Side-chain substitutions in a minibinder against a sulfur carrier protein

The target was the molybdopterin synthase sulfur carrier subunit from Chloroflexota.

Target sequence: MSDKDLIPITVELFGTSRLASGLRQLEIRLPSEVTPHRLAASLADACPALVGHGISGSRDALQDGYVLNLNGTAFLGQDVPVLKAGDSLLLLSNQAGG

Starting binder sequence: GSKITIDELLMLAGNYRAFALALEYKGEPLSPEERRQVEERLALIKENLEYARSLAKDPKVPESFKPHVREAVEQYEEDKAAYEELVKQ

The two are predicted to dock like this:
Amino acid sequence: MSDKDLIPITVELFGTSRLASGLRQLEIRLPSEVTPHRLAASLADACPALVGHGISGSRDALQDGYVLNLNGTAFLGQDVPVLKAGDSLLLLSNQAGG
Amino acid sequence: GSKITIDELLMLAGNYRAFALALEYKGEPLSPEERRQVEERLALIKENLEYARSLAKDPKVPESFKPHVREAVEQYEEDKAAYEELVKQ
Repeated sequence: MSDKDLIPITVELFGTSRLASGLRQLEIRLPSEVTPHRLAASLADACPALVGHGISGSRDALQDGYVLNLNGTAFLGQDVPVLKAGDSLLLLSNQAGG
Repeated sequence: GSKITIDELLMLAGNYRAFALALEYKGEPLSPEERRQVEERLALIKENLEYARSLAKDPKVPESFKPHVREAVEQYEEDKAAYEELVKQ
């Protein structure tokens, strides 16, 4: 797909992802129909510090214990819904420690 | 135990942010029920913020954990500000 088919998406970072990256958020450009694999790769490319702190070492998935939330309204599972320009994805930890 | 861990504090801070963002995304004035929910969460945010601040000053907390504690303080301060803005509406 050409670059003109990409839309700007904000990714907000929390917890260890924010600490590791030093960023509260970043903007990435994604196709509106993006696979989870492509999303993880795009995040790792835009912010390599997330590898091991939200993105798996293979750069093709979220690391276990992390989840995305779309616009505060929906936690995402295995699939990413169709995105719109200006959507926010929140990268959150869902792992509890004792 | 009954005490929340540093990792749990960080996890909850993000969840509080997600709830605030959902209300902001709606773009509508708070309903009476939504106002009650915001006020309840704001009270919890304040409690967790004070706890995180106490951990930041606690000499028993290992130095290797202090960056995580400081991050929790920052995120709860952001949550507090967001919820205080919501209740003004």

All structures and outcomes described here were computed predictions, and none was measured at the bench.

1. The binder substitutions L21K+Q75E gave a candidate predicted to bind far worse than the starting design, the first incumbent. On helix 1, L21 had rested against target N71, G72 and L90; on helix 3, Q75 had met target F14 and R18. With both positions charged, the binder could not be placed reliably, which left the cause unclear.

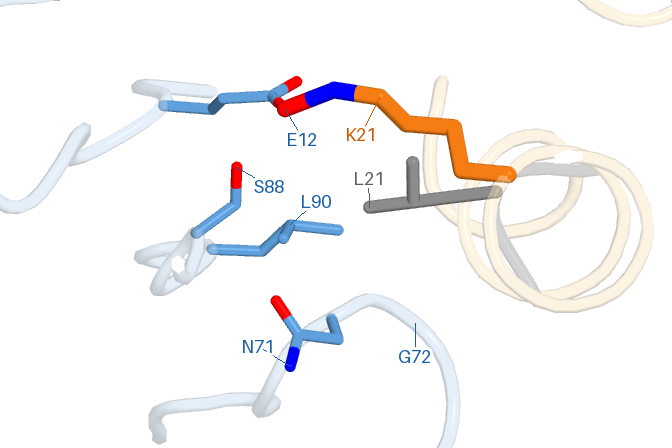
L21K near target E12, N71 and L90, with the old side chain gray, the new one orange and target residues blue. Throughout, dashed lines are the polar contacts of just the one model drawn; the discussion ignores those that don't recur across predictions.

2. M11T+A13P was also predicted to bind far worse. Binder M11 had lain against target N94 and Q95, while A13 had no consistent partner. No dependable complex emerged. Threonine has less reach than methionine and proline may have disrupted helix 1, so either could have been responsible.

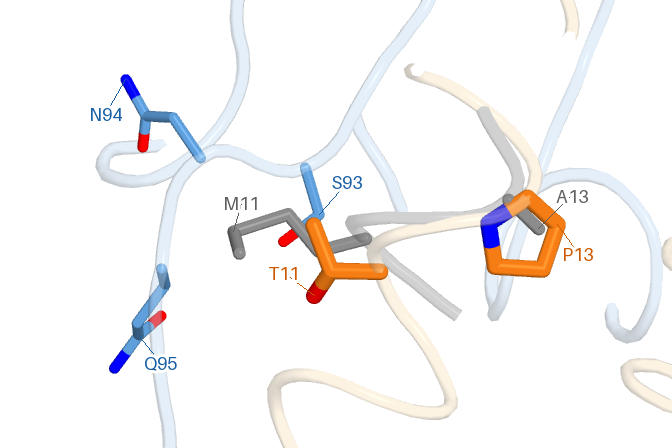
M11T+A13P overlaid on the incumbent's pose, near target S93, N94 and Q95.

3. With G14D+E71D, predicted binding fell sharply. Binder G14 had grazed target F14, L90 and L92, and E71 had formed a salt bridge with target R18. The new arrangement was uncertain, but aspartate may have been too polar for that hydrophobic patch, or too short for the bridge.

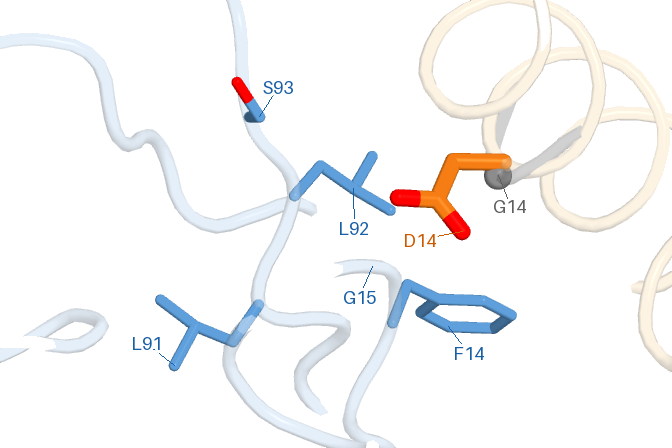
G14D overlaid on the incumbent's pose, near target F14, G15 and L92.

4. The R17M+Y25H candidate was predicted to bind much worse. On helix 1, R17 had paired with target E12 and leaned on target F14, while Y25 had met target N71. Methionine cannot form that salt bridge and histidine offers a smaller ring, but their effects were inseparable and the modelled placement was unreliable.

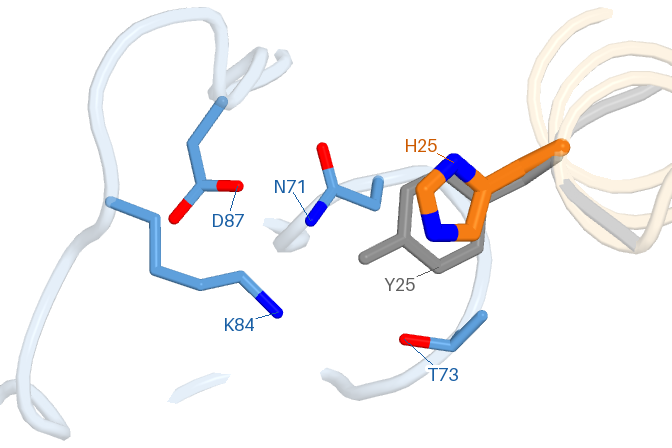
Y25H overlaid on the incumbent's pose, near target N71, T73 and K84.

5. L21V+Y25F+E71R brought a large loss in predicted binding, with no trustworthy pose. It shortened binder L21 and removed the hydroxyl of Y25, both beside target N71. It also reversed the charge facing target R18, making repulsion a plausible contributor.

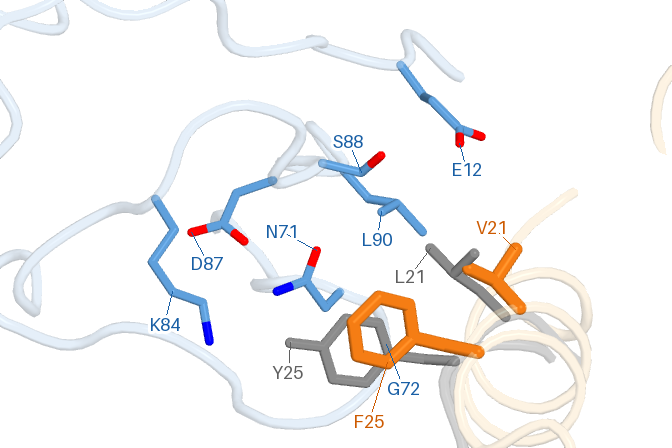
L21V+Y25F overlaid on the incumbent's pose, near target N71, K84 and L90.

6. For D7E+Y25Q+Q75E, the prediction was again far worse binding. Binder D7 had brushed target G97, Y25 had contacted target N71, and Q75 had adjoined target F14 and R18. Losing the aromatic ring may have mattered, although the new contacts could not be established.

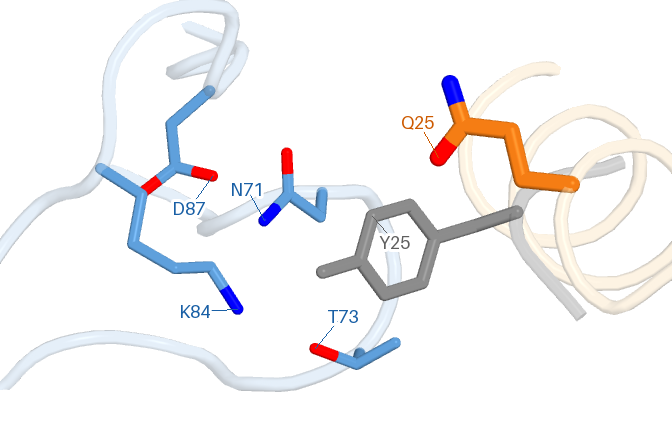
Y25Q overlaid on the incumbent's pose, near target N71 and K84.

7. T5A+L21H+E71Q was predicted to bind about as well as the incumbent, which stayed. Binder loop residue 5 lost a faint contact with target G97. H21 kept leucine's contacts with target N71 and L90 and added a hydrogen bond to target E12. Q71 still lay against target R18, but the salt bridge passed to binder E74, which may have compensated for the missing charge.

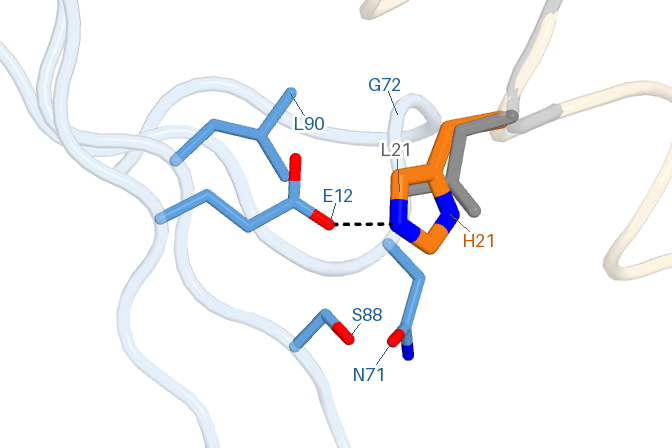
L21H beside target E12, N71 and L90.

8. Predicted binding was far worse with E8I+A22Q+Y25Q. These helix 1 positions had touched target A96, G72 and N71, respectively. Glutamine might have crowded the target backbone at G72 or poorly replaced the tyrosine ring, but there was no reliable structure to decide the matter.

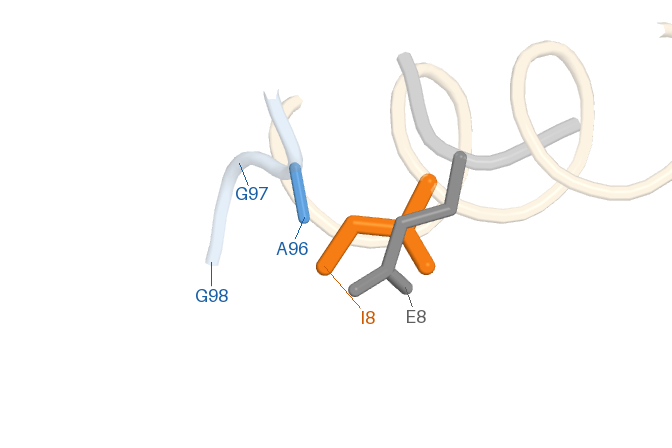
E8I overlaid on the incumbent's pose, near target A96, G97 and G98.

9. The A18E+E71R candidate was predicted to bind far worse, and its placement was uncertain. Binder A18 had lightly touched target N69, G72 and L90, where a glutamate might pay heavily for shedding its water. E71R again replaced an acidic partner of target R18 with a positive charge.

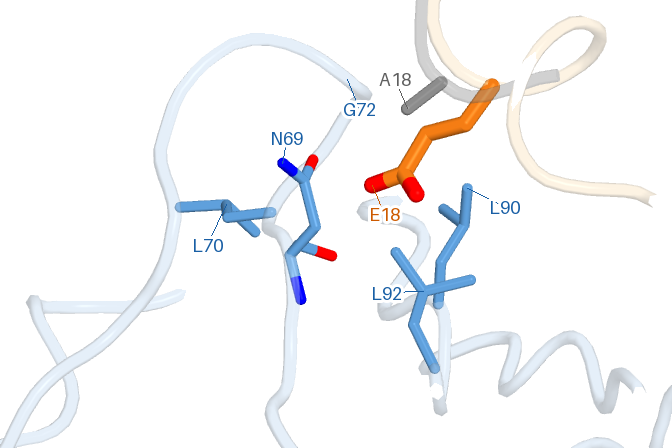
A18E overlaid on the incumbent's pose, near target N69, G72 and L90.

10. L10Q+A18V was predicted to bind far better and became the incumbent. On helix 1, V18 settled against target N69 and G72, which alanine had only skimmed, while Q10 retained little of leucine's contact with target G15. Valine's branched, nonpolar side chain plausibly filled a gap, although neither substitution was tried alone.

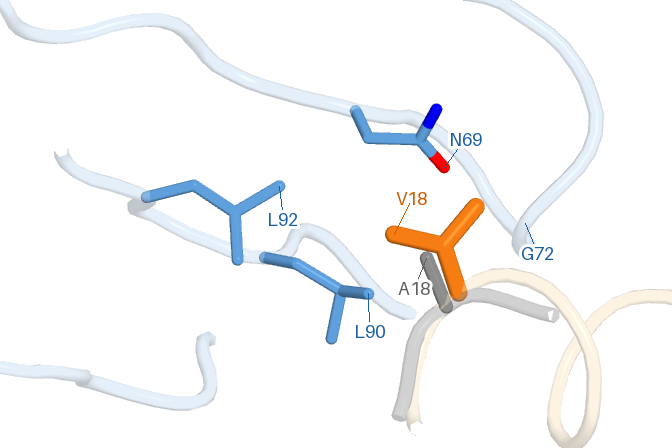
A18V beside target N69, G72, L90 and L92.

11. Against this new incumbent, D7T+E8L+R17W was predicted to bind much worse. Binder D7 and E8 had no persistent contacts in the incumbent, whereas R17 had bridged to target E12 and lain against target F14. Trading that charge for a bulky ring seemed the likeliest cause, though the complex could not be modelled with confidence.

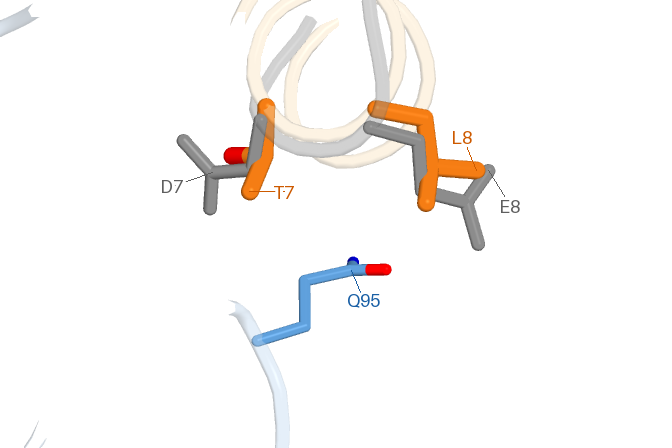
D7T+E8L overlaid on the incumbent's pose, near target Q95.

12. The T5K+G14I candidate was predicted to bind worse. Binder residue 5 had no regular partner before or after. I14 engaged target F14 and L92 more fully than glycine had, but on helix 3, P67 lost target L19 and Q75 lost target R18. Extra bulk beneath one helix may have eased the other away.

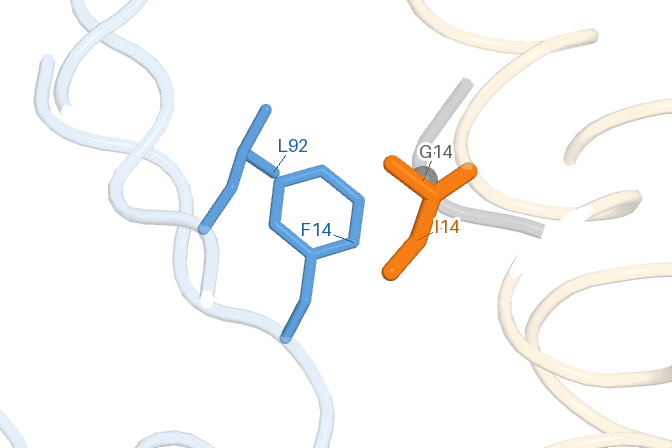
G14I beside target F14 and L92.

13. L21K+Q75E, now in the L10Q+A18V background, left predicted binding essentially unchanged and was not retained. Binder K21 gave up leucine's contact with target L90 for a salt bridge to target E12. E75 kept target F14, lost target R18 and hydrogen-bonded to the backbone of target G15. The contrast with candidate 1 suggested that a better-seated interface could absorb the same exchanges.

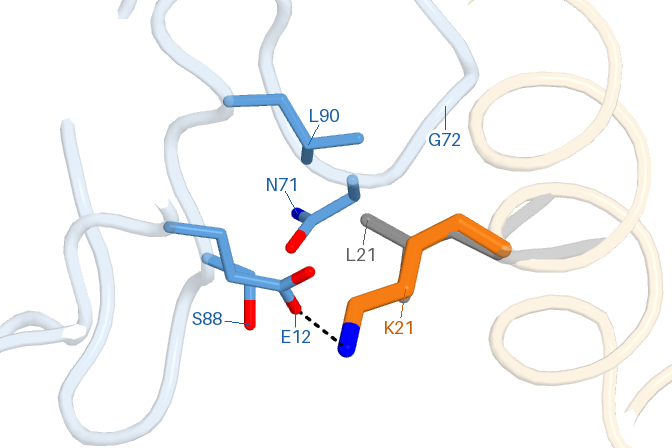
L21K beside target E12, N71 and G72.

14. With E8L+Q75T, the binder was predicted to bind far worse. Its pose shifted, and L8 reached target F75 where E8 had lacked a stable partner. Binder T75 lost glutamine's contacts with target F14 and R18, perhaps because threonine was too short to span the distance.

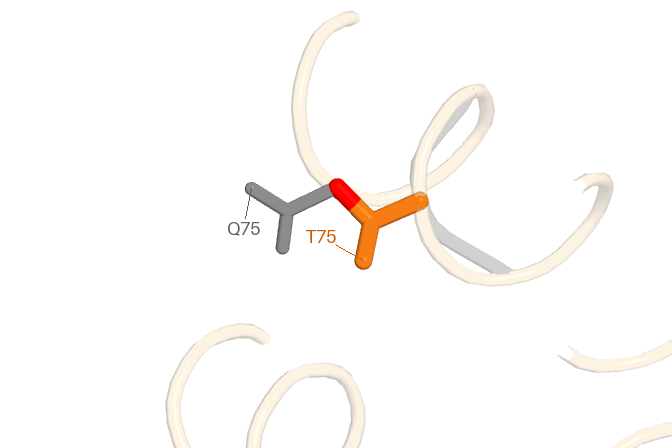
Q75T, with the incumbent overlaid on the new pose and no target residue close enough to draw.

15. G14I+E71H caused a steep drop in predicted binding. Binder I14 again pressed against target F14 and L92. H71 kept the hydrogen bond to the target G15 backbone and reached target L19, but lost the salt bridge to target R18. Binder P67 and H68 also parted from target L19, and Q75 from target R18, suggesting a loosened helix 3.

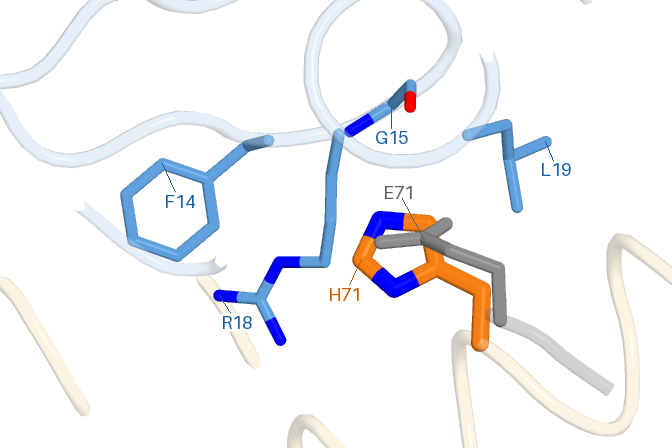
E71H beside target F14, G15, R18 and L19.

16. E71K+E78S was predicted to bind far worse, leaving no dependable pose. Both helix 3 glutamates had formed salt bridges with target R18, and E78 had also touched target R24. Reversing one charge and removing the other probably spoiled the match to this basic patch.

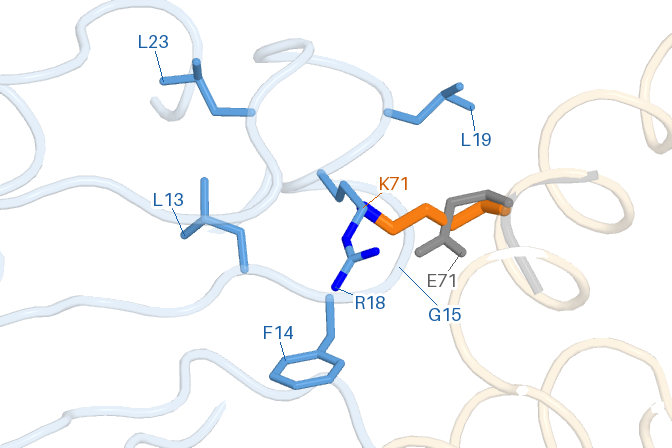
E71K overlaid on the incumbent's pose, near target G15, R18 and L19.

17. The L21K+A22G+Q75E candidate was predicted to bind better and replaced the incumbent. Binder K21 kept leucine's contacts, including target L90, while adding a salt bridge to target E12 and a hydrogen bond to target S88. E75 again exchanged target R18 for a hydrogen bond to the target G15 backbone. G22 only skimmed target N71, G72 and T73, where alanine had rested on G72, and binder V18 gained target L92. Only A22G separated this candidate from candidate 13, so removing a methyl group may have let helix 1 sit closer.

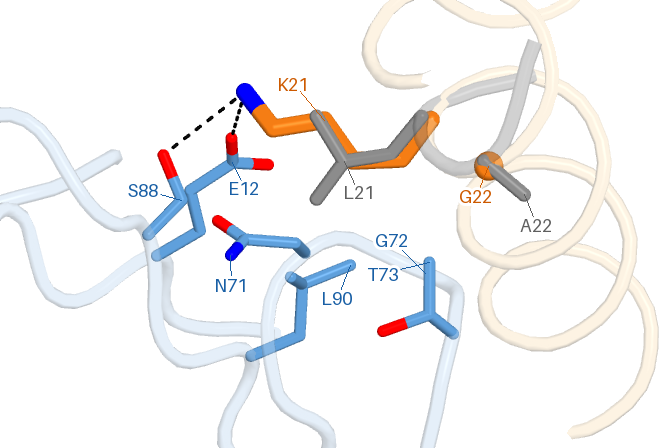
L21K+A22G beside target E12, G72, S88 and L90.

18. E8Q+K21L+V73I made no appreciable difference to predicted binding, and the incumbent stood. Binder residue 8 lost target A96, and residue 73 remained without a steady partner. L21 kept target N71, G72 and L90 but surrendered lysine's polar bonds, while E75 gained contact with target R18. The lysine salt bridge therefore appeared dispensable in this setting.

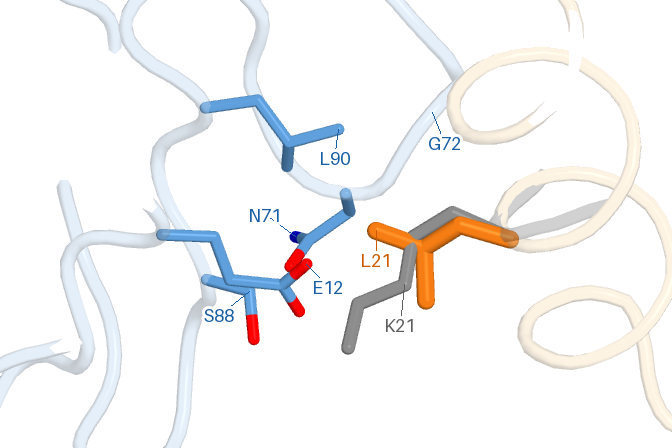
K21L beside target E12, S88 and L90.

The best design overall was candidate 17, which carried L10Q+A18V+L21K+A22G+Q75E and was predicted to bind far better than the start.

Final binder sequence: GSKITIDELQMLAGNYRVFAKGLEYKGEPLSPEERRQVEERLALIKENLEYARSLAKDPKVPESFKPHVREAVEEYEEDKAAYEELVKQ

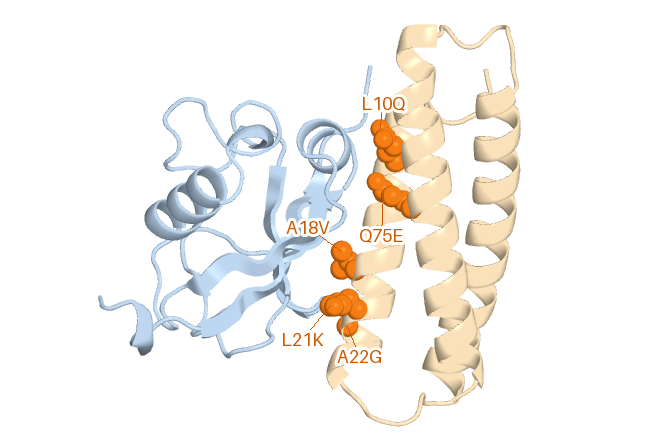
The final complex, with the target pale blue, the binder pale orange and side chains that differ from the start as orange spheres.

On binder helix 1, the predictions favored a close fit: a compact, nonpolar valine at 18 against target N69, G72 and L92, introduced together with Q10, and glycine at 14 and 22. R17 supplied a long, basic side chain for target E12 and F14, while Y25 offered a ring to target N71 and T73 and a hydrogen bond to target K84. Position 21 accepted leucine, histidine or lysine, depending on context. Binder D7 and E8 reached the target's tail, but inconsistently across designs.

On helix 3, the predictions favored glutamates at 71, 74 and 78 around target R18, with E78 also reaching target R24, and glutamine or glutamate at 75 against target F14. Binder H68 covered target L19. They disfavored a positive charge at binder position 71, bulk or charge at 14, an acid at 18, a short side chain at 75, proline within helix 1, and replacement of R17 or Y25, although each of these cautions rested on candidates with several substitutions.